Edits to an antibody Fv against a gammaproteobacterial lipoprotein

The target was a lipoprotein from Gammaproteobacteria, or possibly one domain of it, with this sequence: MRPLTRLVPLALLLLAGCAGPLPQPDPQMAWVELRSAPANTLLAERLDGERLSDGRYFQVTPGRHVLEVRFQYELYGGSGGGGGGFGEPVQINCYQQVVYDGFEAGRRYRLEVRPQLRRALALLSDERGEVVARSNFQTSRCPPY

The starting Fv, numbered sequentially along each chain, was: VH: DVQLQESGPSLVKPSQTLSLTCSVTGDSVRREIWSWIRKFPGNRLEYMGYVISGRNAYYNPSLKSRISITRDTSKNQYYLDLNSVTTEDTATYYCANENLEYWGQGTLVTVSA VL: DIVLTQSPATLSVTPGNSVSLSCRASQSVYYDLHWYQQKSHESPRLLIKYATNLDSGIPSRFRGRGRGTRFRLSINSVETEDFGMYFCQQSDTEPLTFGGGTKLEIK

Computed backbone of the complex, before any changes:
């Protein structure tokens, strides 16, 4: 009898997934922690096109993967014209994709996302803090435009 | 306080490889993305490319396969190699960070027979 | 490649007067247009990012406006330190490209 699958109805599974501590890293997989400024929201959205149920991290097999995150922040403007103008803050909500082909078992990675006004920059770094991949440039611009 | 400094030869003969070094202080080369830009006589600026890691770089298609941008994190440096230069590659070469906020002082490289 | 056309090529002004520099893109770059100043014997200095946002430490006499294909940089009450070259740069589409520049000189 598998303890979680048979004893936990769908609602209980959702509660356990949402409220519980982070799982222990699988030594046969790579762990990707998420980082952004405290005022921003950063969630793991999809792995290789598949929607994730726990948005707090990625855990991936060795090799190539496409990591997609949802990133939310507020933009306060300067004077005059474009996005980020004077007045009410603009809620920026964007999806960022990072492709990396070198994930290694038992390793920890960090996916940090920074706002750049109307764009976001996602940087993937390894345990030594070396940046190894970045978000796709052409998809880095964030709506609303 | 981030500082970038270009170094390398000021004169290169046609058909040779132009090789430049950017030394970075106040930040770690491994933690950011680093760029090369050049400014031709007549004030035309050209973005050349950037390096993320030894296997991950972007190059302007205008430079085709002539360009290579690499780095050495132990020396906190990154490099430009431009192959098969002609007099049209005479320019001031700048290193800069990803969003072009911090620039080196620039180094003039003349390509002349 | 996205072509940025700056006008005028040269702009002569007496200190204390105001000026406006133009940058036109060959296709929409949305807000992804930045302005740089380059004085003689210096590196480019970022002034305005994303069309309207002053970089840290840039005087408020500099103002950027525009969206899409037409952008302007205004300098209210030009100071003697403002003379030099001004470049626009787009970051919408790789390769990143620069305008041909406007030289701001004393009248």
């Amino acid at each position: 009898m598998r303890p979680l699958t048979r004893l936990v109805p769908l609602a209980l599974l959702l509660l356990a997934g949402c409220a519980g501590p982070l799982p222990q890293p699988d030594p046969q997989m790579a762990w990707v922690e998420l980082r952004s400024a405290p005022a921003n929201t950063l969630l793991a959205e999809r792995l290789d096109g598949e929607r994730l149920s726990d948005g707090r991290y990625f855990q991936v097999t060795p090799g190539r993967h496409v990591l997609e995150v949802r990133f939310q922040y507020e933009l306060y403007g300067g004077s005059g014209g474009g996005g980020g103008g004077f007045g009410e803050p603009v809620q920026i909500n964007c999806y960022q994709q990072v492709v990396y082909d070198g994930f290694e078992a038992g390793r920890r990675y960090r996916l940090e996302v920074r706002p750049q006004l109307r764009r976001a920059l996602a940087l993937l770094s390894d345990e030594r803090g070396e940046v190894v991949a970045r978000s796709n440039f052409q998809t880095s611009r964030c709506p609303p435009y | 306080d981030v500082q970038l400094q270009e170094s390398g030869p000021s004169l290169v003969k046609p058909s040779q490889t132009l090789s430049l070094t950017c030394s970075v202080t106040g930040d770690s080369v491994r933690r950011e993305i680093w760029s090369w830009i050049r400014k031709f006589p007549g004030n035309r600026l050209e973005y050349m490319g950037y390096v993320i890691s030894g296997r991950n770089a972007y190059y302007n298609p205008s430079l085709k396969s002539r360009i290579s941008i690499t780095r050495d994190t132990s020396k906190n440096q990154y490099y430009l190699d431009l192959n098969s230069v002609t007099t049209e590659d005479t320019a001031t070469y700048y290193c800069a960070n990803e969003n072009l906020e911090y620039w080196g002082q620039g180094t003039l490289v003349t390509v002349s027979a | 490649d996205i072509v940025l056309t700056q006008s005028p090529a040269t702009l002569s002004v007496t200190p204390g007067n105001s000026v406006s520099l133009s940058c036109r893109a060959s296709q929409s770059v949305y807000y992804d247009l930045h302005w740089y100043q380059q004085k003689s014997h210096e590196s480019p200095r970022l002034l305005i990012k994303y069309a309207t946002n002053l970089d840290s430490g840039i005087p408020s006499r500099f103002r950027g406006r525009g969206r899409g294909t037409r952008f302007r940089l205004s300098i209210n009450s030009v100071e003697t330190e403002d003379f030099g070259m001004y470049f626009c740069q787009q970051s919408d589409t790789e390769p990143l490209t620069f305008g041909g520049g406007t030289k701001l000189e004393i009248k």

All structures and effects on binding described here were computed, and none has been checked by experiment.

The first variant carried VH E32D, in CDR-H1, where the glutamate formed a salt bridge with target R114. The predicted effect was negative, and the starting Fv remained the working design. The model could not place the variant reliably, so its contacts were unknown. Aspartate has the same charge as glutamate but is one methylene shorter, and a charge held closer to the backbone may have been harder to accommodate here.

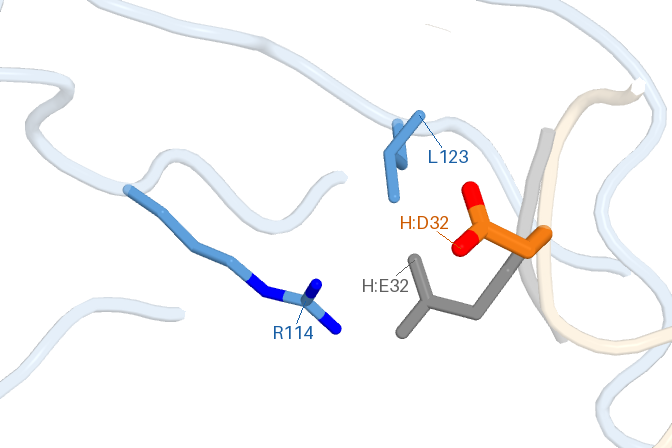
VH E32D is shown near target R114 and L123, with the old side chain in gray, the new one in orange and the target residues in blue. Only one of the repeated predictions is pictured each time, with dashes for its possible hydrogen bonds; the text counts only contacts that most of the models share.

VL Y31N replaced a CDR-L1 tyrosine that lay against target G82, R118 and Y145. By the model, this variant was far less likely to bind, and the edit was dropped. No dependable complex emerged. A tyrosine ring offers a broad face to an arginine side chain or another ring, and the small amide of asparagine probably could not replace that surface.

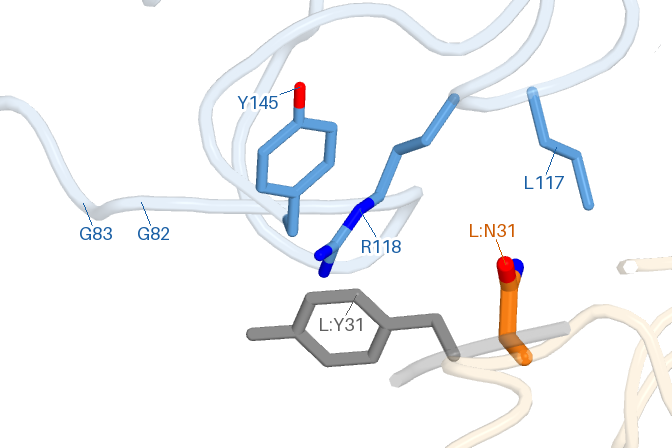
VL Y31N is shown with target G82, G83, L117, R118 and Y145.

In CDR-H3, VH E98H changed a glutamate that made a hydrogen bond to target Q116 and a salt bridge with target R134. The edit had a negative predicted effect and was not kept. The histidine rested against target L121 and made neither polar interaction, while elsewhere VH R55 gained a salt bridge with target D101. These new contacts apparently did not make up for losing a carboxylate that could both accept a hydrogen bond and balance the arginine's charge.

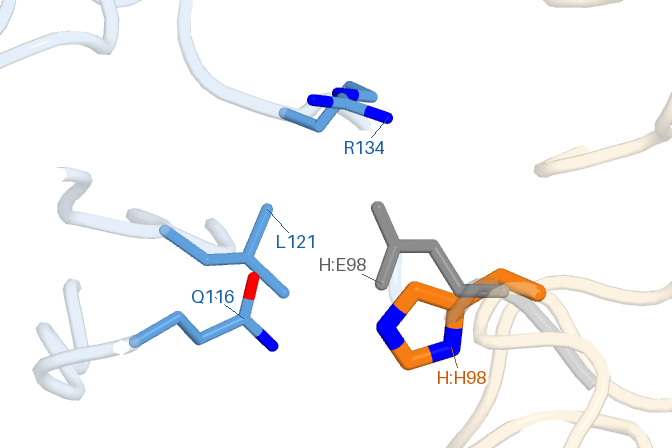
VH E98H is shown with target Q116, L121 and R134.

The next variant, VH G54R, put a long, positively charged side chain on a CDR-H2 glycine that had no lasting contact with the target. The model judged it more likely to bind, and it became the working design. The arginine made no consistent contact either, and VL K49 lost its packing against target L117, so the contacts did not explain the gain. Replacing glycine restricts the backbone and might have steadied the loop, but that was only a possibility.

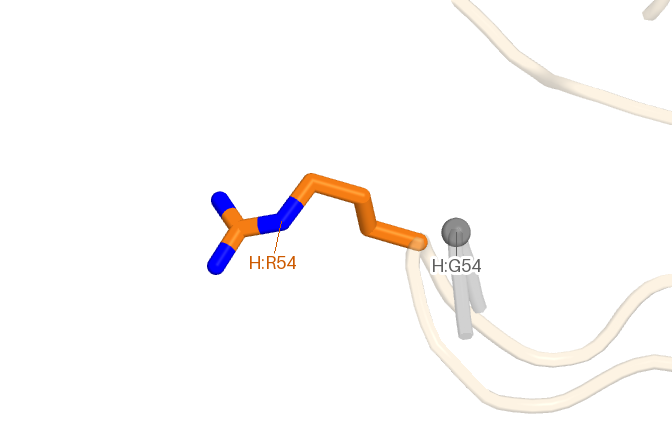
VH G54R is shown alone, with no target residue close enough to be drawn.

VL E94F exchanged a CDR-L3 glutamate, which packed against target F137, for an aromatic residue. Its predicted effect was strongly negative, and E94 stayed. The model found no binding arrangement it could trust. Pairing one phenylalanine with another can look attractive, but the rigid ring may not have fitted where the flexible glutamate did. Removing a negative charge near an arginine-rich surface may also have mattered.

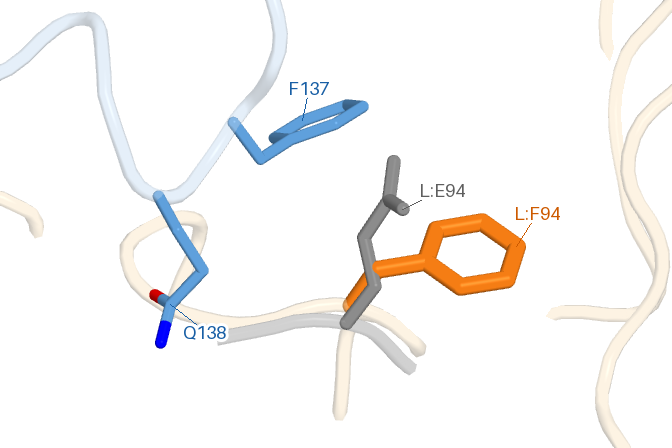
VL E94F is shown with target F137 and Q138.

Also in CDR-L3, VL S91Q lengthened a serine that only grazed target F137 in the working design. The predicted effect was neutral, so the serine was retained. The glutamine packed against F137 and made a backbone hydrogen bond to target R119, and VL D32 gained a salt bridge with target R141. The starting Fv had shown both polar interactions with serine in place, so they did not require glutamine. The position seemed to have room for a longer side chain without rewarding it.

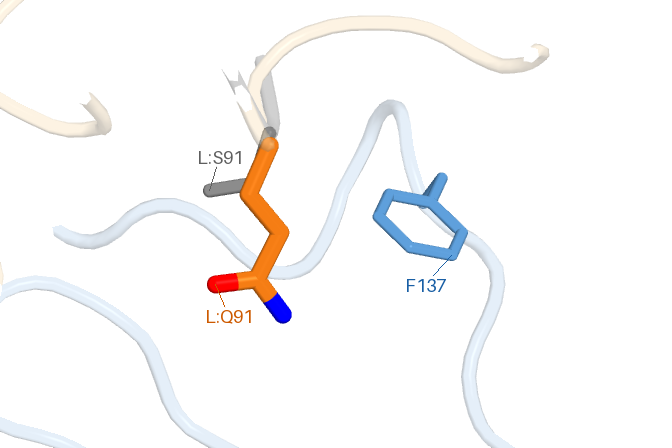
VL S91Q is shown beside target F137.

VH E98Y placed a tyrosine at the CDR-H3 glutamate that bonded to target Q116 and R134. This variant was much less likely to bind, by the model, and was discarded. Its position on the target was too uncertain for contacts to be read. Like histidine, tyrosine removed the negative charge facing R134, and its larger ring may have added crowding. Together the two variants suggested a need for the carboxylate, a poor tolerance of rings, or both.

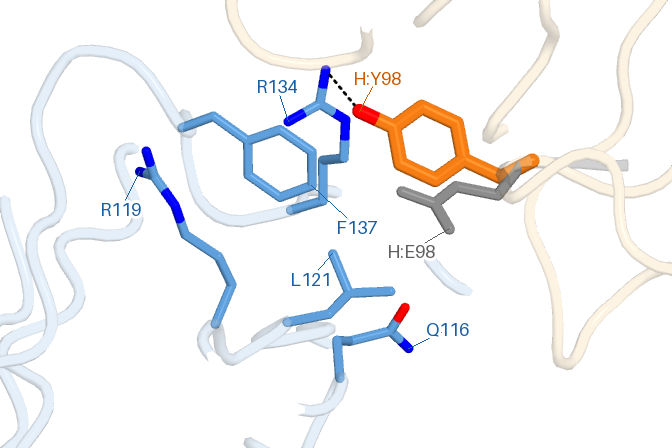
VH E98Y is shown with target Q116, R119, L121, R134 and F137.

In CDR-L2, VL N53H altered an asparagine that sat against target L117. The predicted effect was positive, and the edit joined VH G54R in the working design. Histidine kept the contact with L117, VL K49 regained its own contact with that leucine, and VL Y30 now packed against target Y145. The flat, mostly neutral imidazole may have covered the leucine better than the amide had, although the changes elsewhere could also have contributed.

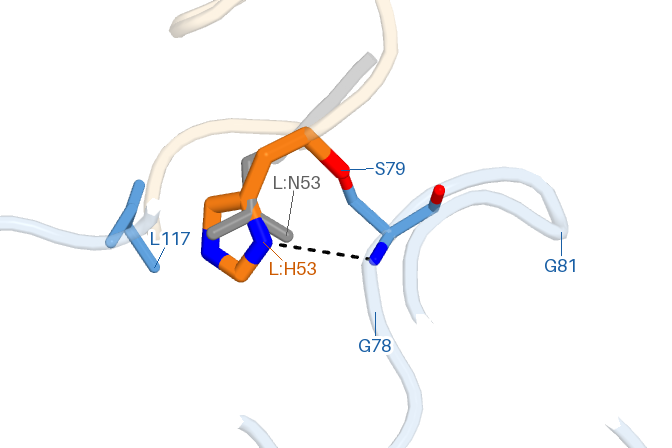
VL N53H is shown with target L117 and the nearby G78, S79 and G81.

VL H53R then replaced that histidine, whose partner was target L117, with arginine. The model gave a large negative effect, so the histidine was kept. Arginine still touched L117 and added a hydrogen bond to the backbone of target Y76. VL D32 gained a salt bridge with target R141 and VL S91 a backbone hydrogen bond to target R119, but VL Y31 lost target Y145 and VL K49 lost L117. The long, charged side chain may have disturbed the surrounding packing or been unwelcome near the target's arginines. Added polar contacts did not guarantee a better prediction.

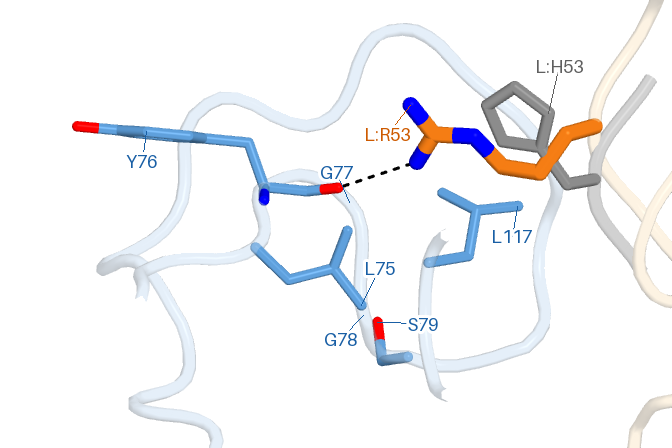
VL H53R is shown with target L117 and the stretch from L75 to S79.

VL Y31D introduced an acid at the CDR-L1 tyrosine, which now packed against target R118 and Y145. The variant was less likely to bind in the model and was set aside. Aspartate stayed against R118 and formed a salt bridge with it, but no longer reached Y145. The bonds from VL D32 to target R141 and from VL S91 to target R119 appeared here too. Both small replacements for Y31 had fared worse than tyrosine, which suggested that the ring's packing was worth more than a charge pair.

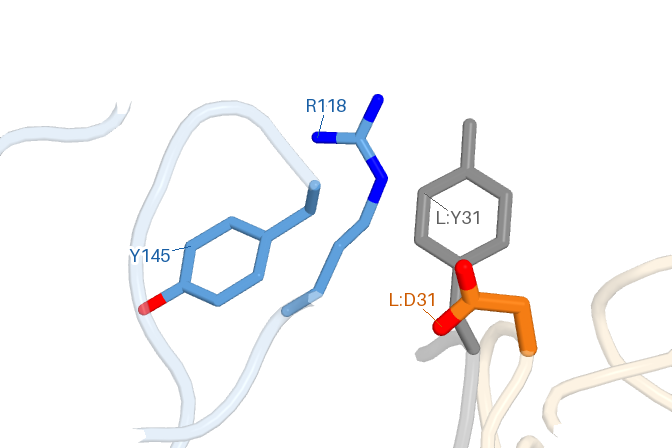
VL Y31D is shown with target R118 and Y145.

VH I52M changed a CDR-H2 isoleucine that lay along the target strand, touching V131, V132, A133 and R134. The predicted effect was sharply negative, and isoleucine remained. Methionine kept V131, A133 and R134 but lost V132, while VH R30 picked up target G129. Both side chains are hydrophobic and similar in volume, so shape was the likely difference. The compact, branched isoleucine probably fitted the strand more closely than the flexible, unbranched methionine.

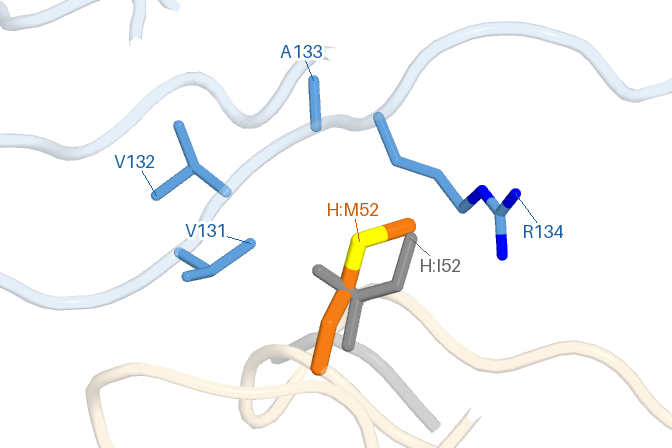
VH I52M is shown along target V131, V132, A133 and R134.

VL Y50S removed a CDR-L2 ring that packed against target L117, R118 and R119 and whose residue hydrogen-bonded to the backbone of target Q116. The variant was about as likely to bind as the working design, by the model, and was not adopted. Serine retained only the contact with L117. The contacts did not explain why so large a loss cost so little, a reminder that a residue can touch much of a site without being essential.

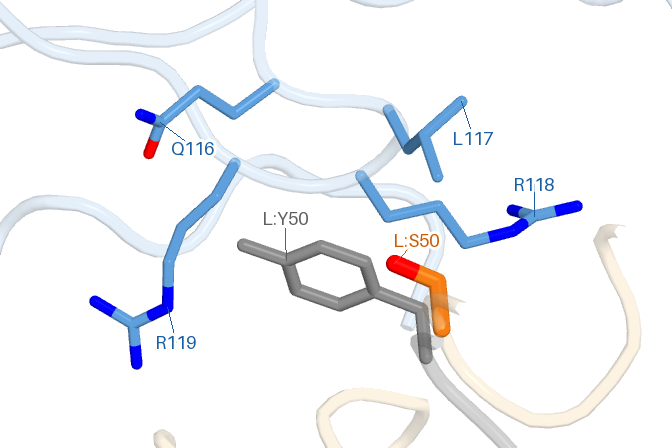
VL Y50S is shown with target Q116, L117, R118 and R119.

VL S91R tested a positive charge at the CDR-L3 serine that brushed target F137. The prediction was essentially unchanged, and serine again stayed. Arginine made only glancing contact with target Q116, R119 and F137, and VL D92 gained packing against target R141. As with glutamine, the longer side chain seemed to find space but little that was useful to hold.

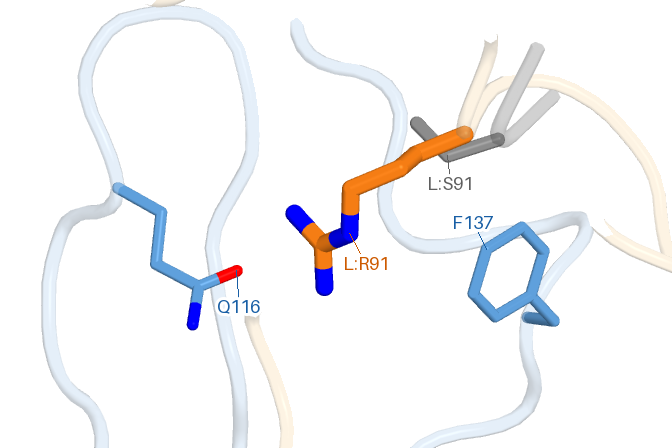
VL S91R is shown with target Q116 and F137.

In CDR-H2, VH S53V replaced a serine that lightly touched target E130, V131 and V132. The model rated this variant far less likely to bind, and the edit was rejected. Valine packed against E130 and V132, so closer contact came with a worse prediction. Its branched, nonpolar side chain may have crowded the loop against the target or shielded the E130 carboxylate from water without offering it a hydrogen bond.

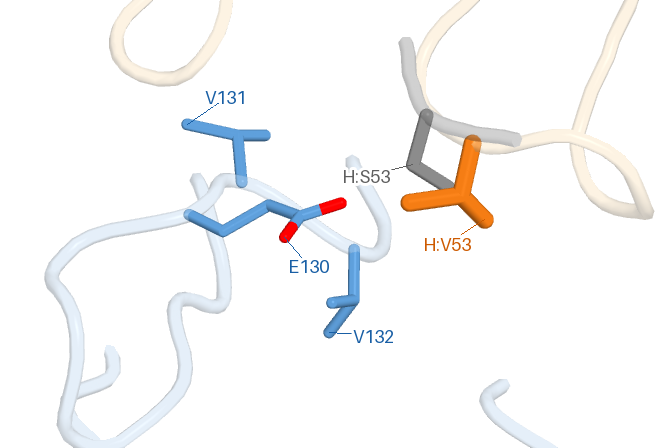
VH S53V is shown with target E130, V131 and V132.

VH E32N put a neutral amide in place of the CDR-H1 glutamate that paired with target R114. The predicted effect was positive, and the edit entered the working design. Asparagine only skimmed target R114 and V131, so the salt bridge was evidently dispensable. Aspartate, of almost the same size, had been unfavorable in the starting Fv, which pointed to charge more than length. A carboxylate here may have paid more for losing water than it recovered from R114, though the contacts alone did not establish this.

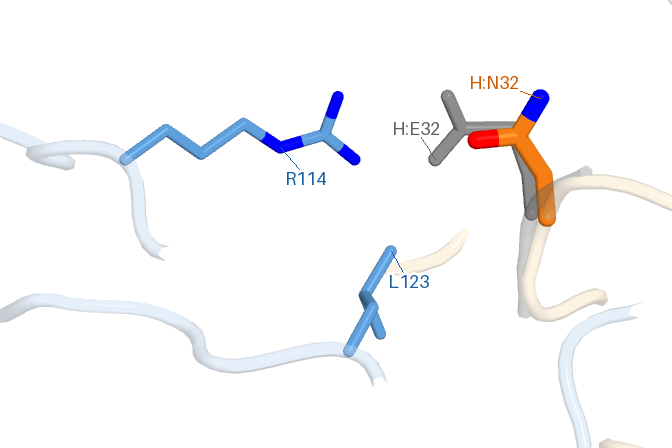
VH E32N is shown near target R114 and L123.

The best design overall combined VH E32N, VH G54R and VL N53H. It had a confidently modeled interface and was predicted to be far more likely to bind than the starting Fv. Its sequence was: VH: DVQLQESGPSLVKPSQTLSLTCSVTGDSVRRNIWSWIRKFPGNRLEYMGYVISRRNAYYNPSLKSRISITRDTSKNQYYLDLNSVTTEDTATYYCANENLEYWGQGTLVTVSA VL: DIVLTQSPATLSVTPGNSVSLSCRASQSVYYDLHWYQQKSHESPRLLIKYATHLDSGIPSRFRGRGRGTRFRLSINSVETEDFGMYFCQQSDTEPLTFGGGTKLEIK

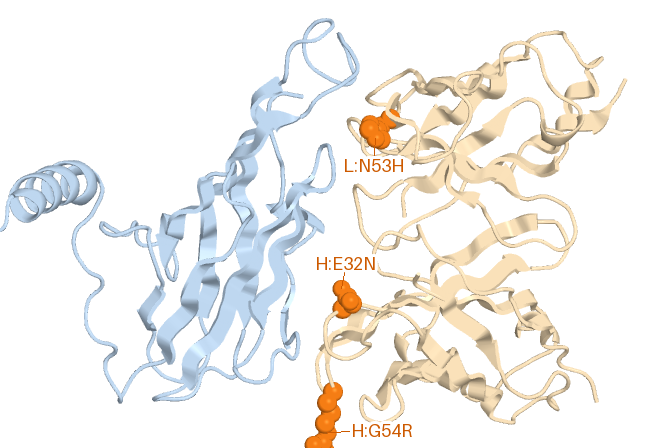
The final complex is shown with the target in pale blue, the binder in pale orange and the side chains that differ from the start as orange spheres.

Taken together, the predictions favored a binder that combined close packing with acids placed at particular target arginines. Along the target segment from E130 to R134, they favored a branched hydrophobic residue at VH 52, a small polar one at VH 53 and a glutamate at VH 98 reaching Q116 and R134. On the VL side, they favored tyrosine at 31 against target R118 and Y145, histidine at 53 against L117, and glutamate at 94 beside F137. VL D32 and D92 paired with target R119, D92 also with R141, and VH R71 with target E130, but these positions were never edited, so their importance was untested.

The model also preferred a neutral amide to an acid at VH 32 and, for unclear reasons, arginine to glycine at VH 54. VL 50 and VL 91 tolerated the replacements tried. The changes to avoid, by these predictions, were rings at VH 98 or VL 94, small residues at VL 31, arginine at VL 53, methionine at VH 52, valine at VH 53 and aspartate at VH 32.